User: A phenylalanine sits on a helix at this site, just past the end of a strand. The target is an Asp23/Gls24 family envelope stress response protein from Atribacterota: MKGCEVLLEEGKVTYSFRVLQKLIECLLQSIPGVESLEKNREESIRLDARGDLLSVNLFLILTLERRVPETAWEIQKRVKEKIEKETALRVDHINIYVQGFATGHLSSFSLQGVLKT

The starting antibody Fv is: VH: QVQLVQSGAEVKKPGSSVKVSCKASGGNYTIGFVSWVRQAPGQGLEWMGWIRSATGKTNYAQKFQGRVIITADESSNTAYMELNSLKSEDTAVYYCAKGVLGQDDEEGTITIIPMAIWGQGTMVTVSS VL: DIVLTQTPLSLPVSLGDQASISCRSSQSLVNSNGENLLHWYLQKPGQSPKLLIYKASNRYSGVPDRFSGSGSGTDFTLKISRVEAEDLGVYFCSQVYNLKPRTFGAGTKLELK

Co-folded model of the target and the binder:
């Protein structure tokens, strides 16, 4: 699987939001139960690093084919592991805001919901 | 505001070991990326090593390789530096120093700033 | 290891003087993004070091604008436009290049004439 090969360069001390958002978006494509971002990369993947930790807020459309807690746990695990392995950043929280659900290959259908853990 | 608080001064005999602690406090901060730096009386700063608390990965200055062990305990938000086989030349103030993140919303960037916040220092005296 | 050479080692000044301190690196401190990975610290008597300048030219939070950093590659300069009493102490440059071992310059003591 090579979809998440936007690697951060060794020795880099400044990371662009765009690079980090692209990395996260790429990872999300490989996670069962995730249909899409709600809107776009910039609005649906929000980064906050005002402490010494990175927080990630994700606004997602999920599928009905998988239970939300299982999907959320996998998102949190994989995104945290990838960022901390590839960068010098430390992740605090990955908050997931479920904006709706899709039914297979039909267009997204929004159902408002917030899942925090 | 994150603050680093180090353990108290120690007097040691040659050949013994010392373990200095460094606890991060203040808000939702972790010890993160921590360096240990020492300063002998009247001398400059000498970097000993760093640890990334998230991975446990360490890097030691060649001078201290084999004598220094740097560890971190995320549950207590504390980093430690242990120096073995002490000699009188090891008499110094020992500092911990952690990195912070700088966020620039206009440029859309996050910068890692190493050794930005320093502990108060721990005097270690090695005498016979 | 990357060697940092500071000049001068002692800098006598009068209050209100302009001060300039040099740091020269044994190798380039520029990363692949064009960032110069060189920091400046001030250590006042009896205190731990405090960060003044990161990435050669960026003032850290709370640092007065009379402090400025410049330089690129191997040659770096810290300037103080008008020295105040609180600025007295020892100034260190430090390199934080990549994940390599950190090193410090020997220090420059800023002191009253």
């Amino acid at each position: 699987m090579k979809g998440c090969e936007v690697l951060l360069e060794e020795g880099k001390v400044t990371y662009s939001f765009r690079v980090l958002q692209k990395l996260i978006e790429c990872l999300l494509q490989s996670i069962p139960g995730v249909e899409s971002l709600e809107k776009n990369r910039e609005e649906s993947i929000r980064l906050d690093a005002r402490g010494d930790l990175l927080s990630v807020n994700l606004f997602l459309i999920l599928t009905l084919e998988r239970r939300v807690p299982e999907t959320a746990w996998e998102i949190q695990k994989r995104v945290k592991e990838k960022i901390e392995k590839e960068t010098a950043l430390r992740v605090d929280h990955i908050n997931i805001y479920v904006q709706g659900f899709a039914t297979g290959h039909l267009s997204s259908f929004s159902l408002q919901g917030v899942l925090k853990t | 505001q994150v603050q680093l608080v180090q353990s108290g001064a120690e007097v040691k005999k040659p050949g013994s070991s010392v373990k200095v602690s460094c606890k991060a406090s203040g808000g939702n901060y972790t010890i993160g990326f921590v360096s240990w730096v020492r300063q002998a009386p009247g001398q400059g700063l000498e970097w000993m090593g760093w640890i990334r608390s998230a991975t446990g990965k360490t890097n030691y200055a060649q001078k201290f390789q084999g004598r220094v062990i740097i560890t971190a305990d995320e549950s207590s938000n504390t980093a430690y530096m242990e120096l073995n086989s002490l000699k009188s030349e090891d008499t110094a103030v020992y500092y911990c120093a952690k990195g912070v993140l700088g966020q620039d919303d206009e440029e859309g960037t996050i910068t890692i700033i190493p050794m930005a916040i320093w502990g108060q220092g721990t005097m270690v005296t090695v005498s016979s | 290891d990357i060697v940092l050479t500071q000049t001068p080692l002692s800098l006598p000044v009068s209050l209100g003087d302009q001060a300039s301190i040099s740091c020269r690196s044994s190798q380039s401190l520029v990363n692949s993004n064009g960032e110069n990975l060189l920091h400046w610290y001030l250590q006042k008597p009896g205190q731990s070091p405090k960060l003044l300048i990161y990435k050669a030219s960026n003032r850290y939070s709370g640092v007065p604008d009379r402090f400025s950093g410049s330089g690129s590659g191997t040659d770096f300069t810290l300037k103080i436009s008008r020295v105040e009493a609180e600025d007295l102490g020892v100034y260190f440059c430090s390199q934080v290049y990549n994940l390599k071992p950190r090193t410090f310059g020997a220090g420059t003591k800023l002191e009253l004439k």

How does it engage the site?

Advisor: VH CDR-H3 pairs with the target backbone from V13 to that phenylalanine, F17, while VH K98 and E74 form salt bridges with target D52 and R90. Numbering is sequential along each chain, and VH or VL marks an antibody residue. All structures and binding outcomes here are computed, never measured.

User: VH I110 pairs with the backbone of target Y15 and packs against F17 and A49; VL E35 hydrogen-bonds to T14. Does VH I110→R + VL E35→K retain, exceed or fall short of the starting binding?

Advisor: It is predicted to fall far short, so the start remains the working design. No reliable pose emerges. A charge in that nonpolar spot may be costly, though either mutation could be responsible.

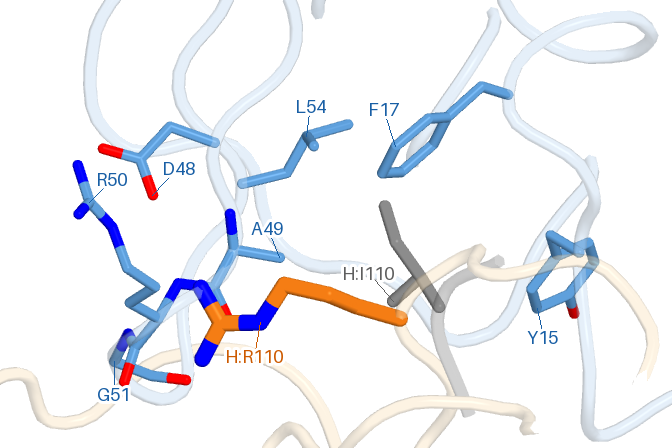
VH I110→R overlaid on the earlier pose near Y15, F17 and A49, with the old side chain gray, the new orange and the target blue. Here and below, any dashes link polar atoms that lie close in one sampled model; the text goes by what most predictions agree on, which may be fewer bonds.

User: VH D105 only grazes target F17, and VL E35 bonds to T14. Is VH D105→Y + VL E35→L worth keeping?

Advisor: Yes, predicted binding improves, and this becomes the working design. VH Y105 packs against F17, VL L35 only brushes T14, and VH Q103 and I110 reach L47. An aromatic ring plausibly suits F17 better than a carboxylate, but the mutations' contributions can't be separated.

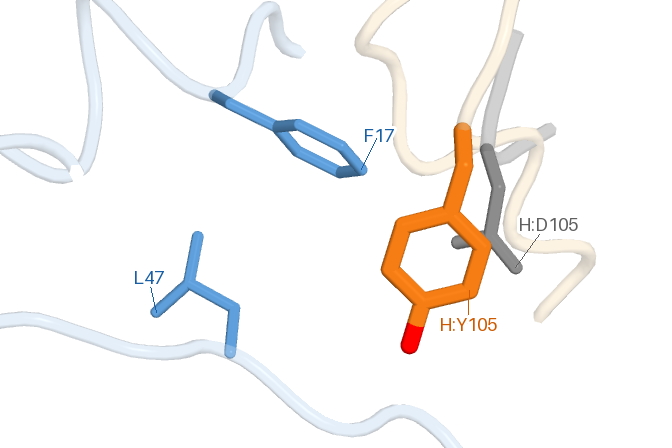
VH D105→Y with target F17 and L47.

User: VH S53, in CDR-H2, skims target R90. Is VH S53→F worse at binding?

Advisor: No, it's predicted to be better, and is carried forward. The ring hardly meets R90 either, but the backbones of VH I31 and G32 gain hydrogen bonds to R90 and D52, while VH T30 loses one to D52. The benefit may come from repositioning CDR-H1.

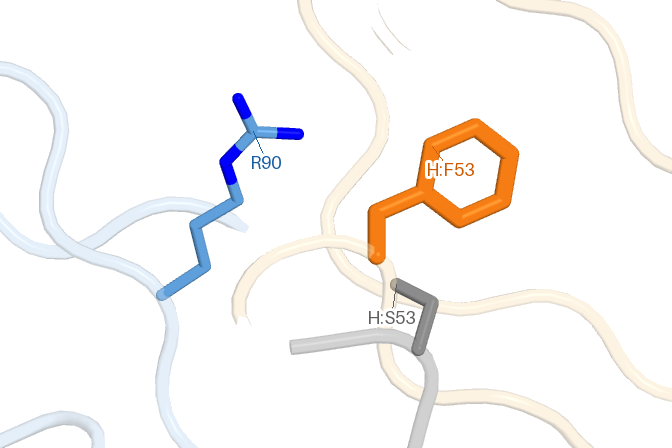
VH S53→F with target R90.

User: VH D104 grazes target F17, and VH I110 now rests on F17 and L47. How does VH D104→Y + VH I110→L compare?

Advisor: Predicted binding falls far short, with no dependable pose. Leucine keeps the hydrophobicity but lacks the beta branch that favors a strand; that could matter, as could the added tyrosine.

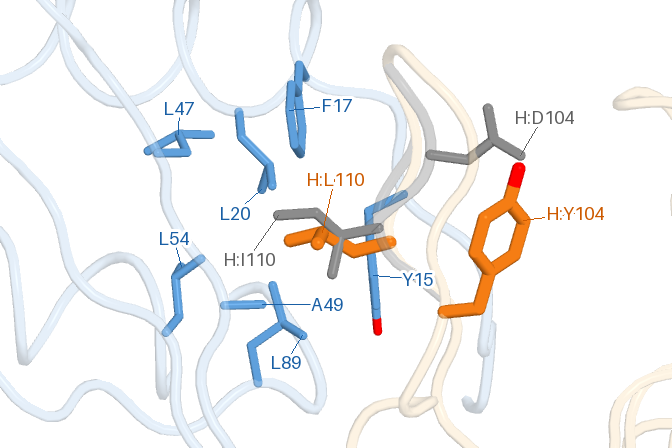
VH D104→Y + VH I110→L with target Y15, F17 and L47.

User: VH A54 lies against target E84 and R90, and VH T111 hydrogen-bonds to T14. Would VH A54→I + VH T111→W be worth adopting?

Advisor: No, modelled binding drops steeply and the placement becomes uncertain. Both side chains grow, and tryptophan lacks threonine's hydroxyl, so crowding or a lost bond may be the cause.

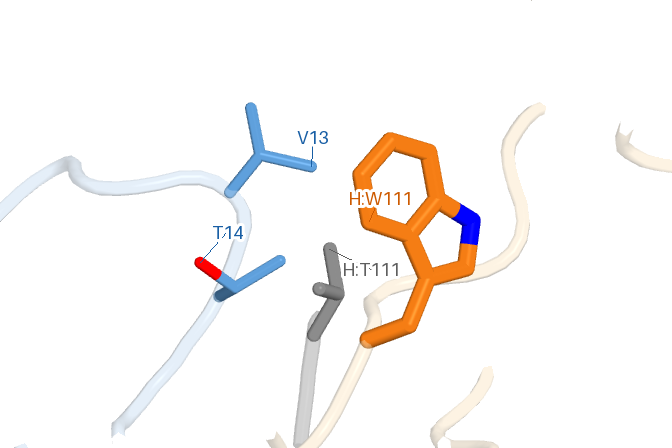
VH T111→W with target V13 and T14.

User: VL V30 has no lasting target contact, and VL R102 brushes V13. Does VL V30→L + VL R102→P bind worse?

Advisor: No, it's predicted to bind better, and both mutations stay. Neither new residue steadily touches the target. VH T109 gains S16, while VH I110 loses L47 and VL S32 its bond to K12. These contacts don't explain the gain.

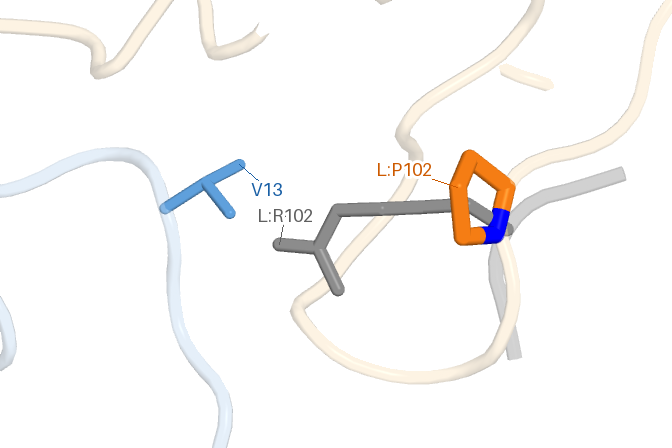
VL R102→P with target V13.

User: VH G108 and I112 pair with the backbones of target F17 and V13, and I112 also packs against V13, A88 and L89. Where does VH G108→Y + VH I112→W land?

Advisor: Far below the working design in predicted binding. Both backbone bonds survive and VH Y108 meets F17, but VH W112 trades packing on V13 and L89 for D52 and a bond to A88. VH G32 and F33 lose their bonds to D52. The extra bulk may displace neighboring loops.

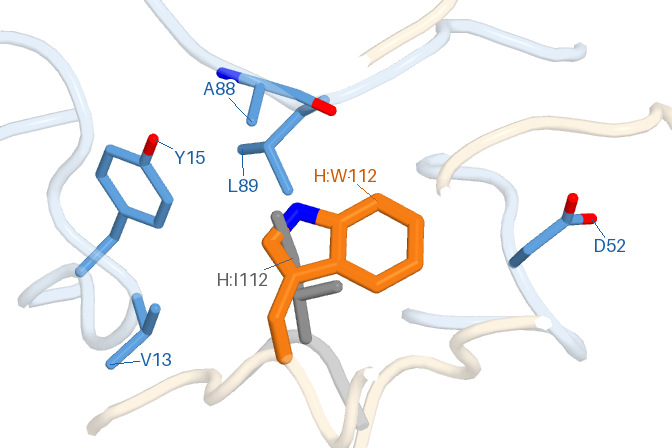
VH I112→W with target V13, D52, A88 and L89.

User: VH A54 contacts target E84 and R90, and VH I110 contacts Y15 and F17. Is VH A54→H + VH I110→W one to keep?

Advisor: No, expected binding declines sharply, and no trustworthy pose forms. Either ring may be too large for its space.

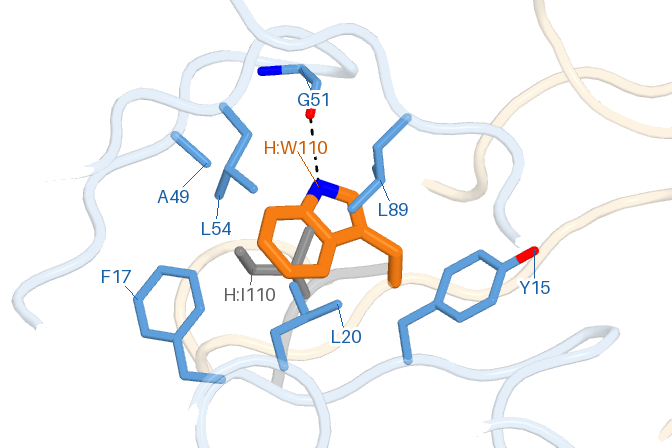
VH I110→W with target Y15, F17 and L54.

User: The VH I31 backbone bonds to target R90, and VL L37 lightly touches V13 and T14. Is VH I31→F + VL L37→I worse?

Advisor: No, computed binding is better, making this the working design. VH F31 keeps the backbone bond, and VL I37 packs against V13. VH F33 gains A88, VH R52 bonds to the E84 backbone, and VH I110 regains L47. Snugger nonpolar packing is a plausible reason, though neither mutation is tested alone.

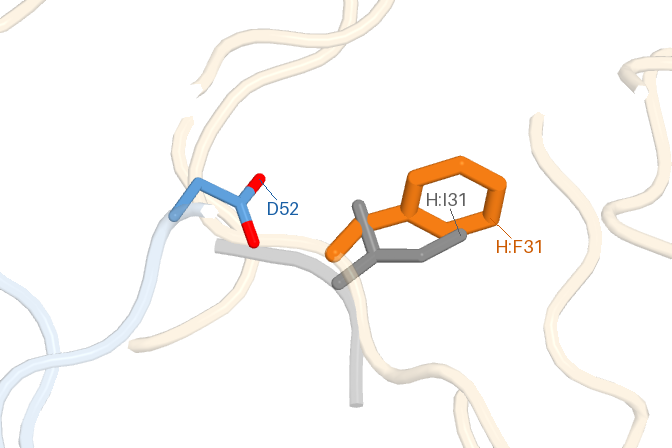
VH I31→F with target D52.

User: VL I37 now rests on target V13, which VL Y97 grazes. Does VL I37→Q + VL Y97→A match the working design?

Advisor: It falls far short in the prediction. VL Q37 hydrogen-bonds to T14 instead, VL A97 makes no lasting contact, and VL N33 loses K12 and T14. The new polar bond probably can't replace the nonpolar cover around V13.

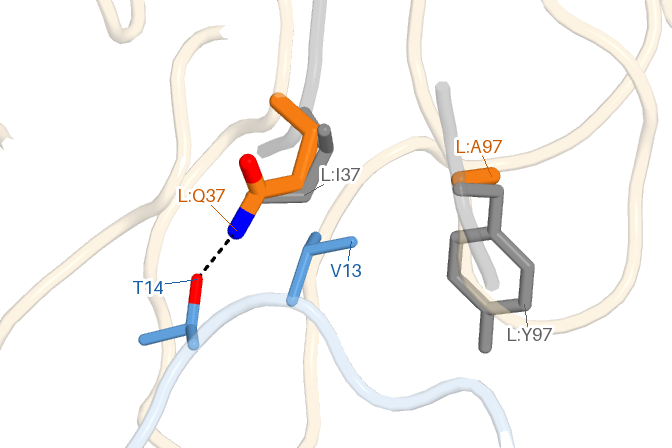
VL I37→Q + VL Y97→A with target V13 and T14.

User: VH Q103 packs against target F17 and A49 and bonds to the L47 and A49 backbones; VH D104 skims F17. Should VH Q103→F + VH D104→Y be kept?

Advisor: No, predicted binding is much weaker, with no settled pose. Phenylalanine can't make the amide's hydrogen bonds, but the tyrosine is also suspect, since both candidates carrying it lose their pose.

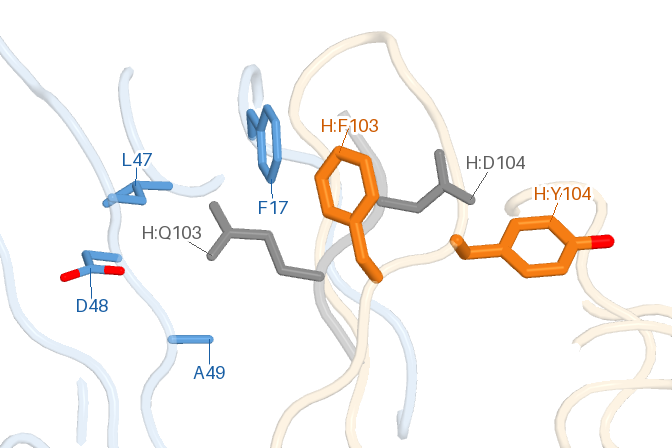
VH Q103→F + VH D104→Y overlaid on the earlier pose near target F17, L47 and A49.

User: VH I112 nestles among target V13, A88 and L89, while VL L35 brushes T14. Is VH I112→F + VL L35→T a weaker binder?

Advisor: Yes, far weaker as modelled. VL T35 still only brushes T14. VH F112 keeps its backbone bond but packs only on A88, which VH F33 and R52 lose. As with tryptophan, a ring seems to fit this hollow poorly.

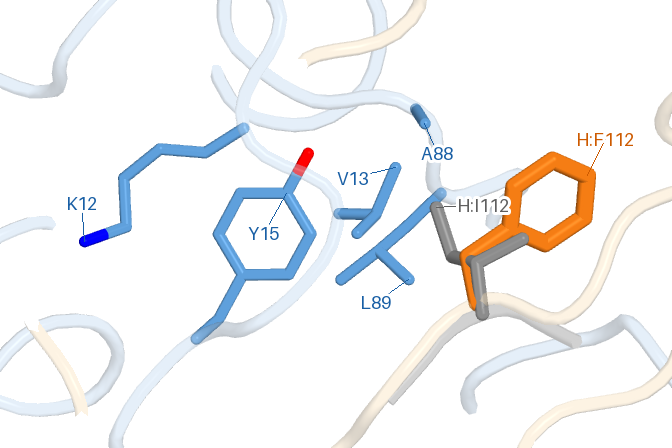
VH I112→F with target V13, A88 and L89.

User: VH I110 lies on target F17 and L47. VL L99 pairs with the G11 backbone and packs against G11 and V13. How does VH I110→E + VL L99→A fare?

Advisor: Its predicted binding falls far short, and the pose is unresolved. Putting a carboxylate among nonpolar groups and trimming the cover on V13 could each contribute.

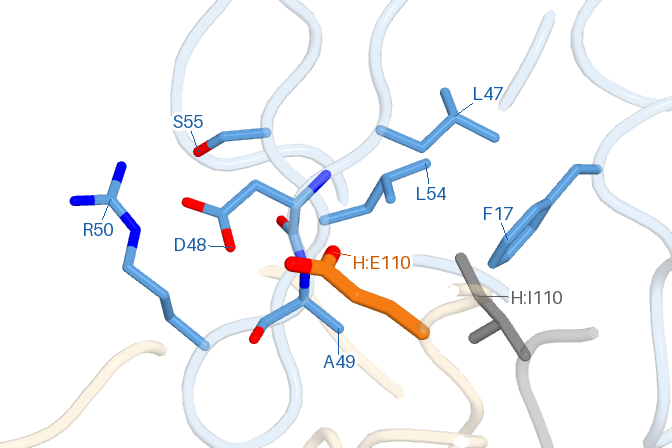
VH I110→E overlaid on the earlier pose near target F17, L47 and L54.

User: VH L101 packs against target A49, D52, L53, L54 and L89 and pairs with the G51 backbone; VH T109 touches T14. Is VH L101→M + VH T109→V worth adopting?

Advisor: No, computed binding declines greatly. VH V109 still touches T14, but VH M101 loses L54 and the G51 backbone bond, and VH G32 loses its bond to D52. Branched leucine may fill this pocket better than flexible methionine.

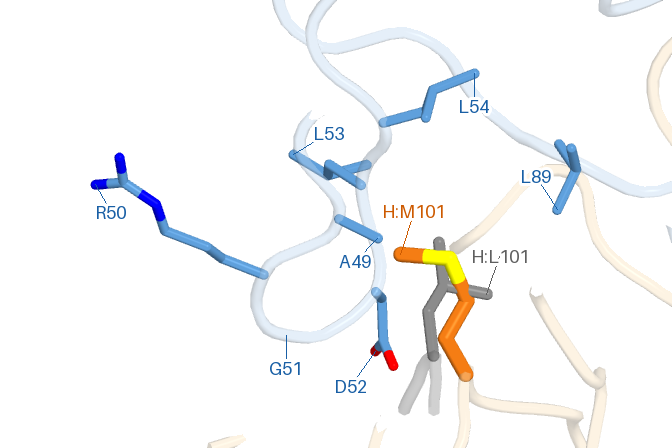
VH L101→M with target A49, G51, L54 and L89.

User: The VH G32 backbone bonds to target D52. Is VH G32→T worse?

Advisor: Yes, much worse in the prediction. Threonine adds hydrogen bonds to D52 and packs against D52 and R90, yet VH R52 loses its bond to E84 and VH I110 loses L47. This lone mutation suggests that the side chain strains the loop or shifts the wider fit.

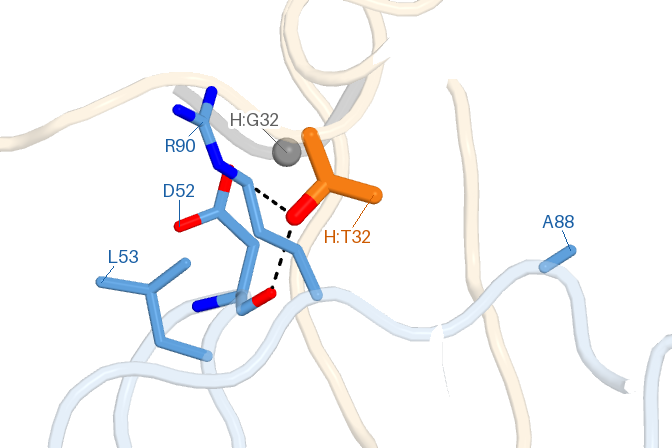
VH G32→T with target D52 and R90.

User: VH I110 contacts target Y15, F17 and L47, and VL L35 grazes T14. Does VH I110→T + VL L35→D retain binding?

Advisor: It is expected to fall far short, with no credible pose. Threonine keeps the beta branch but is smaller and polar, so branching alone may not suffice; the aspartate could also contribute.

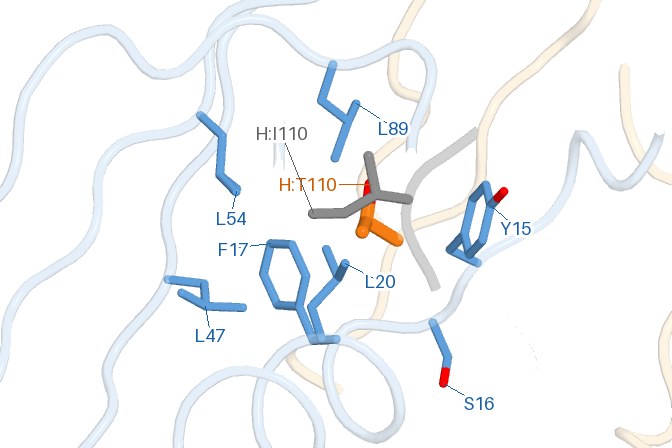
VH I110→T with target Y15, F17 and L47.

User: Which design comes out best?

Advisor: The one carrying VH I31→F + S53→F + D105→Y and VL V30→L + E35→L + L37→I + R102→P. It has a confidently modelled interface and far better predicted binding than the start: VH: QVQLVQSGAEVKKPGSSVKVSCKASGGNYTFGFVSWVRQAPGQGLEWMGWIRFATGKTNYAQKFQGRVIITADESSNTAYMELNSLKSEDTAVYYCAKGVLGQDYEEGTITIIPMAIWGQGTMVTVSS VL: DIVLTQTPLSLPVSLGDQASISCRSSQSLLNSNGLNILHWYLQKPGQSPKLLIYKASNRYSGVPDRFSGSGSGTDFTLKISRVEAEDLGVYFCSQVYNLKPPTFGAGTKLELK

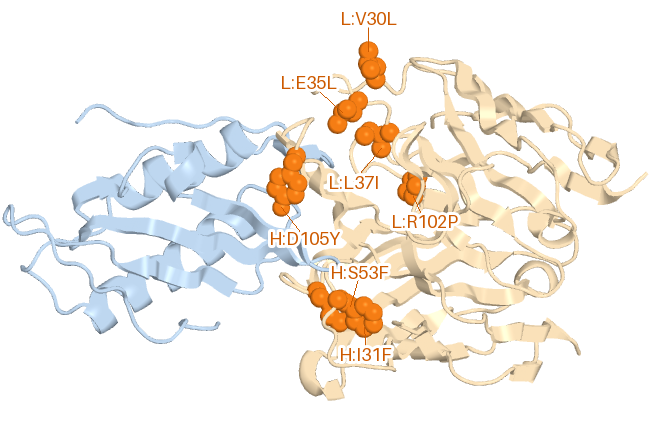
The final complex, target pale blue and binder pale orange, with the changed side chains as orange spheres.

User: What does this target want from a binder?

Advisor: The predictions favor backbone pairing through VH G108, I110 and I112, backed by branched nonpolar side chains: VH I110 on target F17 and L47, VH I112 among V13, A88 and L89, VH L101 by A49 and L54, and VL I37 and L99 on V13. They also favor an aromatic at VH 105 against F17 and phenylalanine at VH 53. The best design keeps its polar anchors: VH Q103 on the L47 and A49 backbones, VH T111 on T14, and the salt bridges to D52 and R90.

They disfavor rings at VH 112, added bulk at VH 54 and every replacement tried at VH 110, although those mutations all come paired with others. Glycine is favored over threonine at VH 32, where extra local contacts come with much weaker predicted binding.